Side-chain changes in a minibinder against a bacterial SET domain methyltransferase

The binder covered a broad, largely nonpolar surface of a bacterial SET domain-containing protein-lysine N-methyltransferase, running from a loop near the N terminus, across several strands, to helices near the C terminus. All structures and binding effects described here were computed, and none was measured.

Target sequence: MSKTSPYALKDSGLFVPSSPQEFFKTEVRTVDQGYFGVFAIEQIPQGAIIGIDGGTVVSSVEDVPPEKRYAVLITEGLFLAPNDYEHLENFWYLNHSCTANVARIGGLVFVAKKMITIGEQLTIDYAPLIAGVPQWTMDCLCKAPSCRGRISGEDWRDPKIADHLWHEWLPFIQKRILANRS

Starting binder sequence: MEKFEKLYEELKKSNPNISDEDLEMFIKLVEGAYKDFFDEPPSEEEVEKLEKLEDKVNELLREFLEKEE

Folding the sequences together gives this model.
Amino acid sequence: MSKTSPYALKDSGLFVPSSPQEFFKTEVRTVDQGYFGVFAIEQIPQGAIIGIDGGTVVSSVEDVPPEKRYAVLITEGLFLAPNDYEHLENFWYLNHSCTANVARIGGLVFVAKKMITIGEQLTIDYAPLIAGVPQWTMDCLCKAPSCRGRISGEDWRDPKIADHLWHEWLPFIQKRILANRS
Amino acid sequence: MEKFEKLYEELKKSNPNISDEDLEMFIKLVEGAYKDFFDEPPSEEEVEKLEKLEDKVNELLREFLEKEE
């Protein structure tokens, strides 16, 4: 057995929790014709730590089967994947928005960028989650006036996107952005 | 800050075998990222400091993955 087990991570005492830790109550609801989203069922103040992500740590995109589109970057060369694709925890249902109200910091921590009221959808900008995965792309349907249209693992190379999301990039991506400007 | 003390306690409870030293290192990384997110952008020197903390965390995670193989 060469696969990383959630129980092995939990027993080792590593920094990555074996499962997501939720500090505010949320609910997964249908958003549009078979799509799901995460919704607040209590008020979440601006700046609140909403939760800590967790799951199975893998060391490269090649360690994740192509059909597993849920892997997210947590630092250079390390990704987080769901423990059980049949029973996804709520944070895996976070949808992208170019005007998101949630940010992920420190590779694993979800924070509220602004107050999130009961019934409001939690959304996150995917570009920092997939930075450095150059083949990863997605068409954005958020319809915001500032919508970028397309989200890519290369977005950090675009100066406008890099500046817009400056606070959300992992530190190693911030370093790459700064190096590209010199 | 009170939120980082609560975070520490929740993670210790959920992960009782984590060493205090490893958890403190993780909380410092999170706190640094949180302050940068809400206060002001980090300087090039501050980015390098956060990268070094991230590298140490990654080193521990990679050692864990190697043991599990």

The binder had 69 residues in three helices. Helix 1 lay against target Phe23, Ile49 and Ile52, helix 2 ran from target Phe15 past Ile105 and Val111 to His167, and helix 3 returned from target Lys175 past Thr75 to Leu14. Each design was built on and compared with the reference, the best binder so far, which was initially the starting sequence.

The first design put glutamine in place of binder Glu40, a loop residue that only grazed target His167. Predicted affinity was essentially unchanged. The binder shifted and Gln40 found no lasting contact, suggesting that the charge here mattered little.

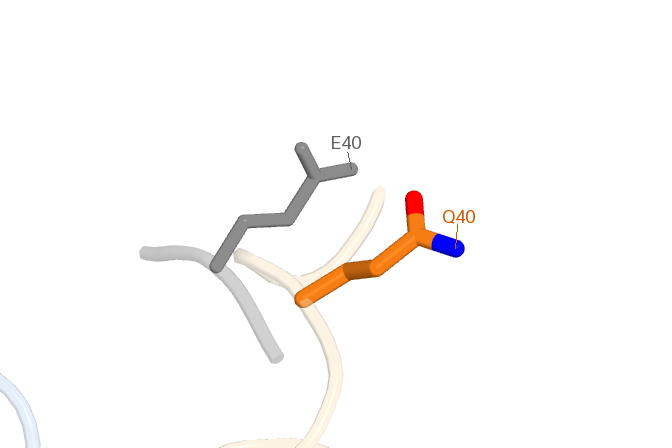
Glutamine in place of binder Glu40, with the old side chain gray and the new one orange; target residues, blue in these close-ups, are too distant to be drawn. Here and below, any dashes link polar atoms that lie close in one sampled model; a bond that most other predictions lack is treated as absent in the text.

Isoleucine was then tried in place of Val47, in helix 3, which rested against target Lys175. The calculation favored neither version. The binder moved, and the slightly larger side chain kept no persistent hold on the target.

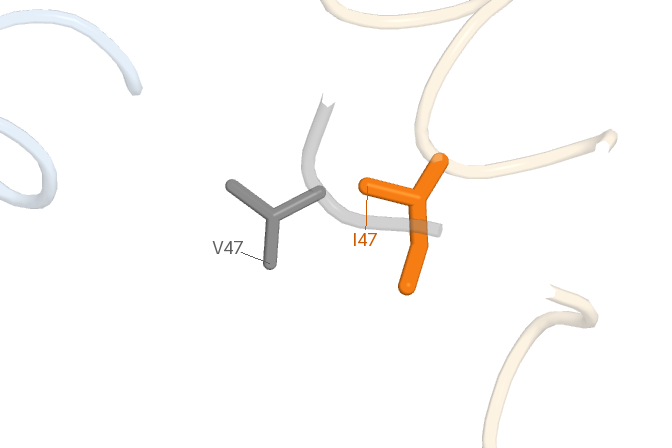
Isoleucine in place of binder Val47, with the old binder laid onto the new pose and no target residue near enough to draw.

One design combined tyrosine in place of Phe38 with phenylalanine in place of both Leu60 and Leu61. Phe38, in helix 2, had touched target Gly47 and Val111, and the two helix 3 leucines had touched target Phe15 and Leu14, respectively. The design was inferior by the score and could not be placed reliably on the target. The bulkier side chains may have crowded the interface, but no single change could be blamed.

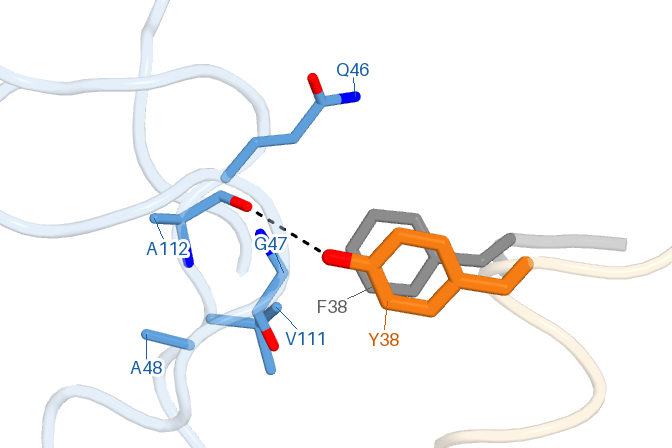
Tyrosine in place of binder Phe38, with target Gln46, Gly47, Ala48, Val111 and Ala112.

Threonine in place of Phe37 came together with lysine in place of Arg62 and aspartate in place of Glu69. Phe37, in helix 2, had lain among target Ala103, Ile105, Val111, Lys113, His167 and Glu168, whereas the other two had no regular contact. Predicted affinity decreased, and the binding geometry was uncertain. Loss of the large ring was the likeliest cause, since the accompanying changes were conservative, although it was not tested alone.

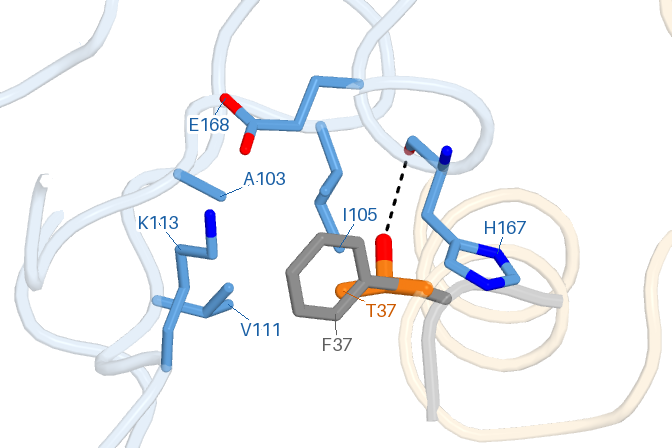
Threonine in place of binder Phe37, with target Ala103, Ile105, Val111, Lys113, His167 and Glu168.

Another design had isoleucine in place of Leu61, the helix 3 residue against target Leu14. It was about level with the reference by the score. In a shifted pose, Ile61 met target Leu78 instead, apparently trading one nonpolar contact for another.

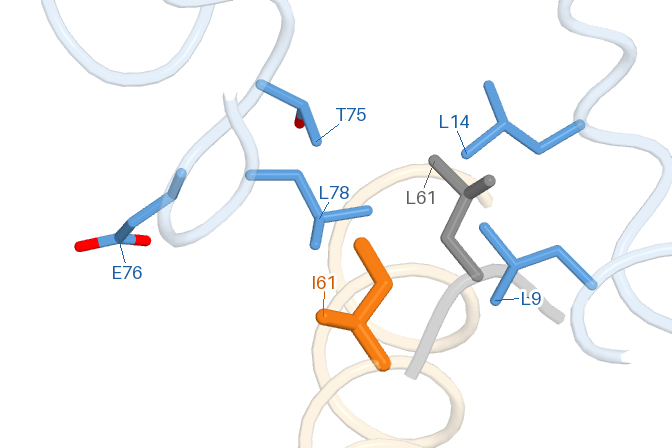
Isoleucine in place of binder Leu61, with the old binder laid onto the new pose and target Leu9, Leu14, Thr75, Glu76 and Leu78 drawn.

Glutamine was introduced in place of Pro41, a loop residue resting on target His167. Predicted affinity stayed about the same. Gln41 made no consistent contact, but the binder repositioned and its Leu61 reached target Thr75, which may have offset the loss.

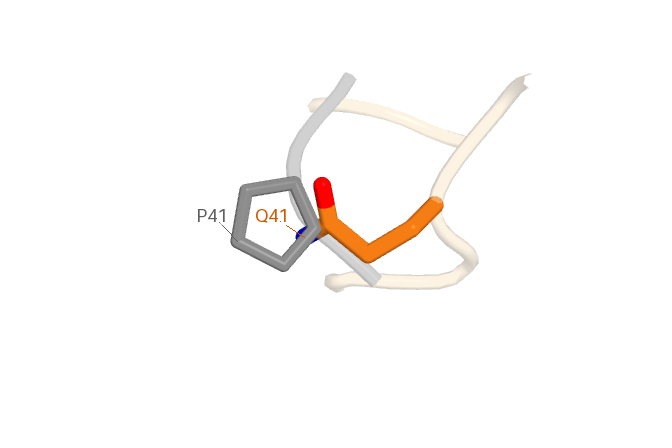
Glutamine in place of binder Pro41, with the old binder laid onto the new pose and no target residue in range.

Lysine in place of Val30, glutamate in place of Phe37 and aspartate in place of Glu68 were tested together. Val30, in helix 2, had touched target Val109, Phe37 had occupied its site around target Ile105 and Val111, and Glu68 had brushed target Ala8. The calculation strongly disfavored this design and gave no dependable pose. Burying charges against nonpolar side chains is costly, which may explain the result, though the changes were not separated.

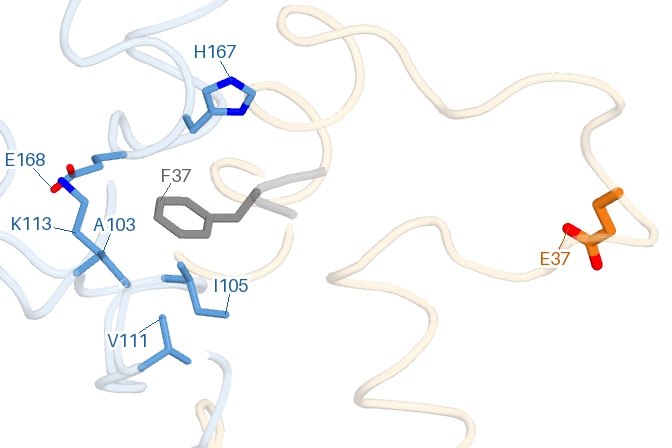
Glutamate in place of binder Phe37, laid onto the reference pose, with target Ala103, Ile105, Val111, Lys113, His167 and Glu168.

Next came glutamine in place of Glu51, in helix 3, which formed a salt bridge with target Lys175. Predicted affinity hardly moved. Gln51 only skimmed target Pro171, Phe172 and Lys175, while binder Glu54, Val57 and Leu61 gained contacts with target Pro171, Leu14 and Leu9, respectively. The salt bridge thus seemed dispensable, perhaps because these contacts compensated.

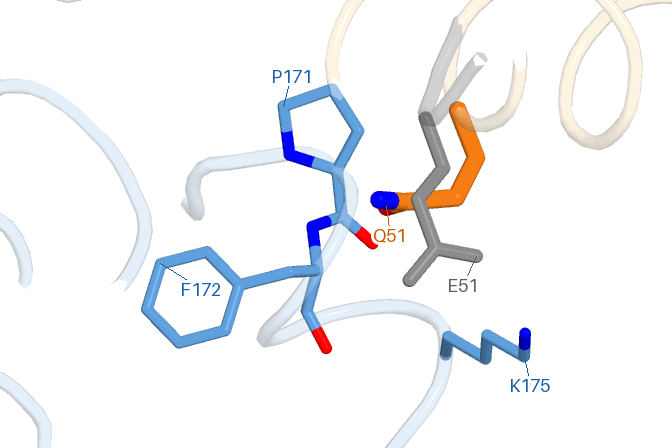
Glutamine in place of binder Glu51, with target Pro171, Phe172 and Lys175.

A further design carried tyrosine in place of Ile18, leucine in place of Val30 and serine in place of Phe37. The loop residue Ile18 had touched target Phe15, and the other two had covered target Val109 and the site around Ile105. Predicted affinity decreased sharply, and no trustworthy pose emerged. All three designs lacking Phe37 had now fared poorly, suggesting a need for its large nonpolar surface, although each carried other changes.

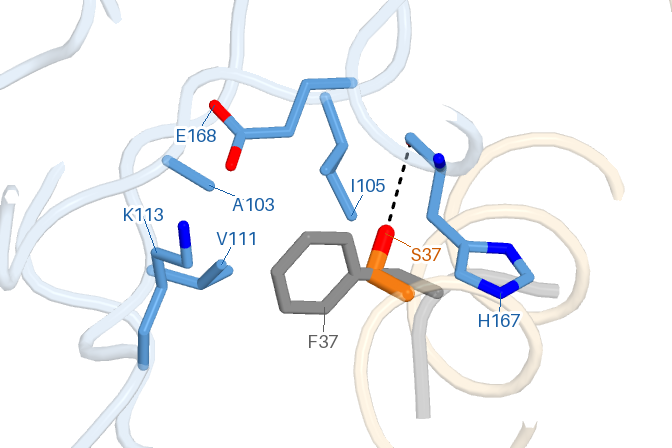
Serine in place of binder Phe37, with target Ala103, Ile105, Val111, Lys113, His167 and Glu168.

Arginine was tried in place of Leu65, near the end of helix 3, which touched target Thr4. The score did not distinguish it from the reference. In a shifted pose, Arg65 hydrogen-bonded to the backbone of target Ser59. Binder Glu54 gained a salt bridge to target Lys175 and binder Leu61 met target Gly77, but binder Lys3 left target Ile49. The rearrangement apparently brought no net benefit, and the starting sequence remained the reference.

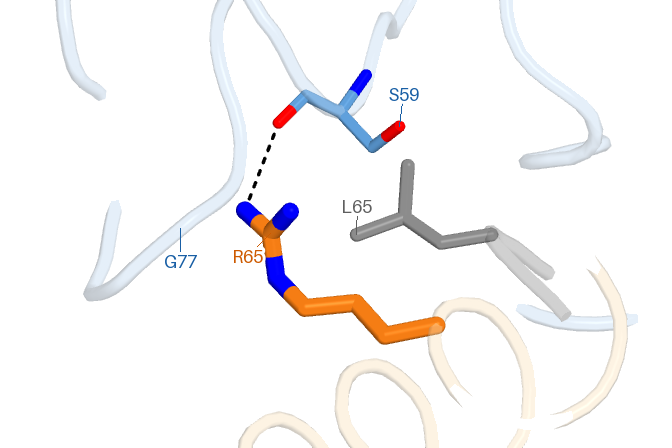
Arginine in place of binder Leu65, with the old binder laid onto the new pose and target Ser59 and Gly77 drawn.

Methionine was then put in place of Leu61, which touched target Leu14. Predicted affinity increased greatly, and this design became the reference. Met61 kept that contact and added target Phe15, Ile74 and Leu78. Its long, flexible, unbranched side chain probably fitted this nonpolar cluster in a way that branched leucine and isoleucine, or rigid phenylalanine, could not. Elsewhere, binder Lys6, Leu11 and Val30 gained contacts with target Phe23, Pro17 and Ile105, respectively, while binder Ser14 lost a hydrogen bond to target Gln21 and binder Phe37 left target Ile105.

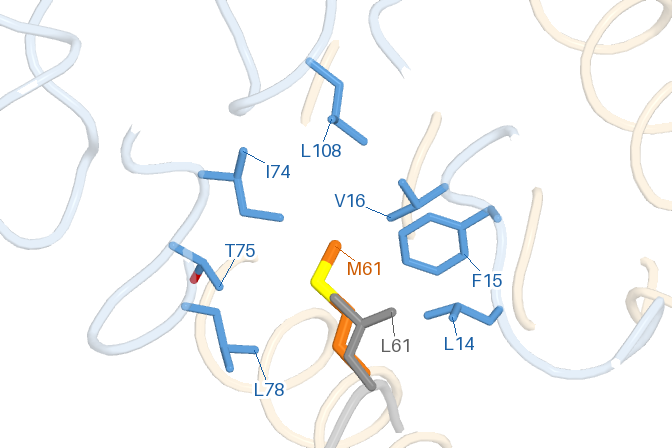
Methionine in place of binder Leu61, with target Leu14, Phe15, Val16, Ile74, Thr75, Leu78 and Leu108.

On that background, tyrosine was tested in place of Leu29, in helix 2, which scarcely reached target Gly106 and Pro171. The design was superior by the score and was carried forward. Tyr29 lay against both residues, and binder Phe37 regained target Ile105. Exposed glycine backbone and proline rings are good partners for a flat aromatic group, so the tyrosine probably filled a gap left by leucine.

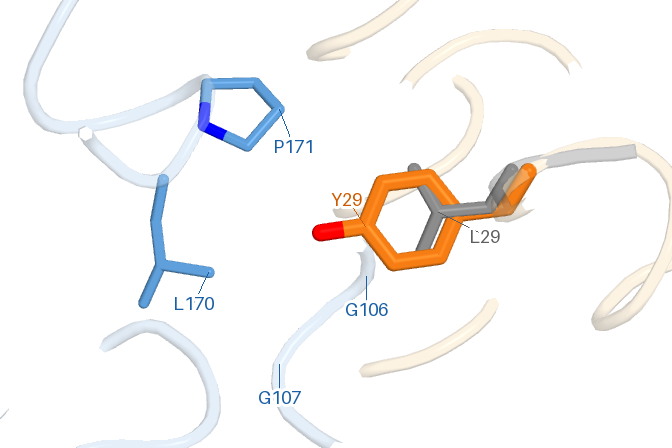
Tyrosine in place of binder Leu29, with target Gly106, Gly107, Leu170 and Pro171.

Glutamate was tried in place of Asp36, in helix 2, which hydrogen-bonded to target His167 and Gln174 and had an additional backbone bond to His167. The calculation showed no clear preference. Glu36 kept only the backbone bond, and binder Asp39 gained a similar one to target His167. The aspartate side-chain bonds therefore appeared replaceable.

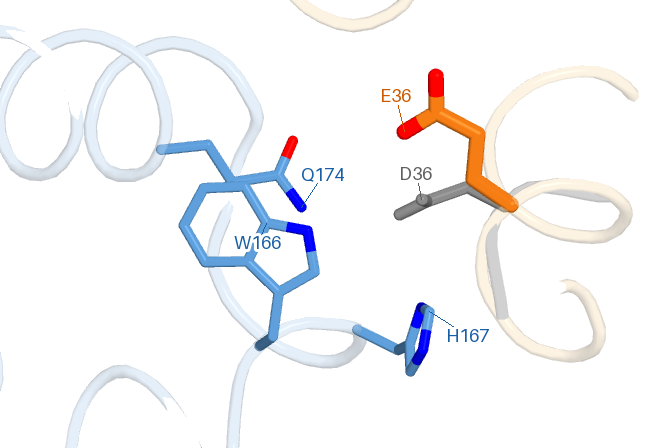
Glutamate in place of binder Asp36, with target Trp166, His167 and Gln174.

Tryptophan in place of Tyr29 was combined with tyrosine in place of Pro41 and methionine in place of Leu50. Tyr29 had covered target Gly106 and Pro171, Pro41 now only grazed target His167, and Leu50, in helix 3, had rested on target Pro171. This design was far inferior by the score. The pose shifted, and although Trp29 kept both contacts, neither Tyr41 nor Met50 held the target. Binder Val30 lost target Ile105, and binder Glu44 and Val47 lost target Leu178. The start of helix 3 may have been dislodged, but by which change was unclear.

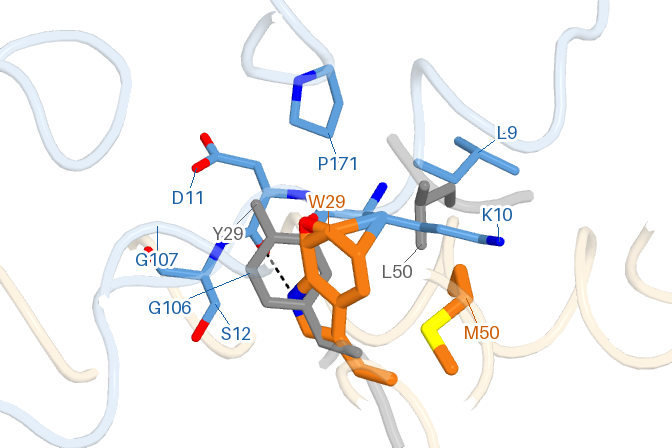
Tryptophan in place of binder Tyr29 and methionine in place of binder Leu50, with target Leu9, Lys10, Asp11, Ser12, Gly106, Gly107 and Pro171.

Tyrosine in place of Leu50, the residue on target Pro171, was tested alone. Predicted affinity decreased steeply. Tyr50 made only marginal contact with the proline, binder Glu44 and Val47 again lost target Leu178, and Val47 also lost target Gln174. Together with the methionine design, this suggested that a compact leucine seated helix 3 better than longer side chains did.

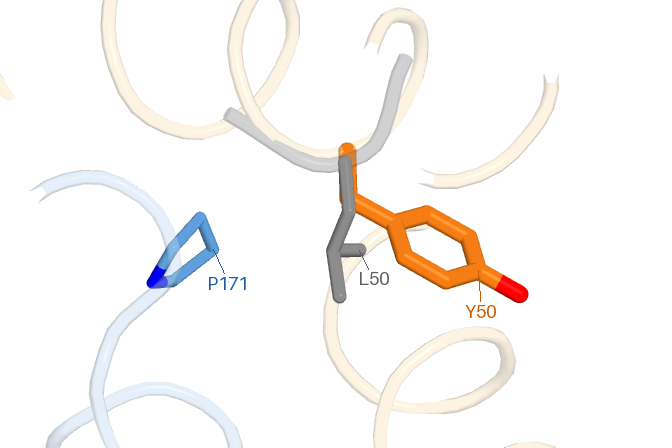
Tyrosine in place of binder Leu50, with target Pro171.

Glutamine in place of Lys3 was combined with glycine in place of Asp36 and isoleucine in place of Phe38. Lys3, in helix 1, had touched target Ile49, Asp36 had bonded to target His167 and Gln174, and Phe38 had covered target Gly47 and Val111. The calculation favored this design, which became the reference. Gln3 stayed against target Ile49 and added hydrogen bonds to the backbone of target Gly47 and Ile49, whereas Gly36 and Ile38 only brushed target His167 and Gly47, respectively. Binder Phe37 gained target Val111 but lost Glu168, and binder Val30 lost target Ile105. An amide can both donate and accept backbone hydrogen bonds, making Gln3 a plausible contributor, but no change was isolated.

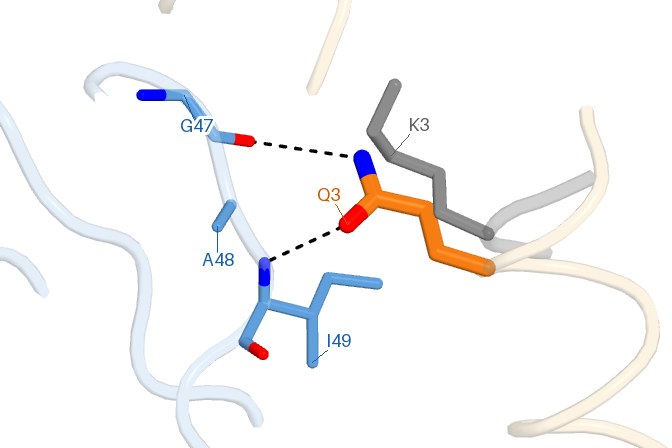
Glutamine in place of binder Lys3, with target Gly47, Ala48 and Ile49.

That design was the best overall. It carried Gln3, Tyr29, Gly36, Ile38 and Met61, had a confidently modelled interface, and was far superior to the starting binder by the score.

Final binder sequence: MEQFEKLYEELKKSNPNISDEDLEMFIKYVEGAYKGFIDEPPSEEEVEKLEKLEDKVNELMREFLEKEE

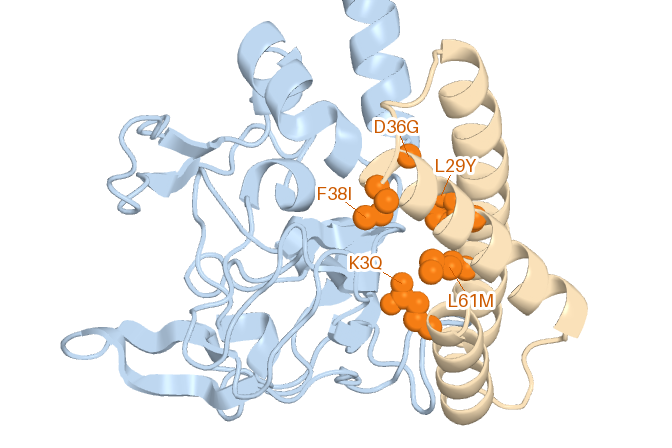
The whole final complex, with the target pale blue, the binder pale orange and side chains that differ from the start as orange spheres.

For this target, the predictions favored close nonpolar fit at a few binder positions. The clearest preferences were flexible methionine at 61, against target Phe15, Ile74 and Leu78, tyrosine at 29, over target Gly106 and Pro171, and compact leucine at 50, also on Pro171. With support only from combined changes, they favored keeping phenylalanine at 37, against target Ile105 and Val111, and a small nonpolar residue at 30, and placing glutamine at 3, beside the backbone of target Gly47 and Ile49. Binder Leu7, Leu11 and Phe26 supplied further nonpolar contacts but were never varied. The changes tried singly at binder positions 36, 40, 41, 47, 51 and 65 made little difference. The calculation argued against a bulky ring at 50 and, less directly, against small or charged residues at 37, a charge at 30, and simultaneous enlargement of positions 38, 60 and 61.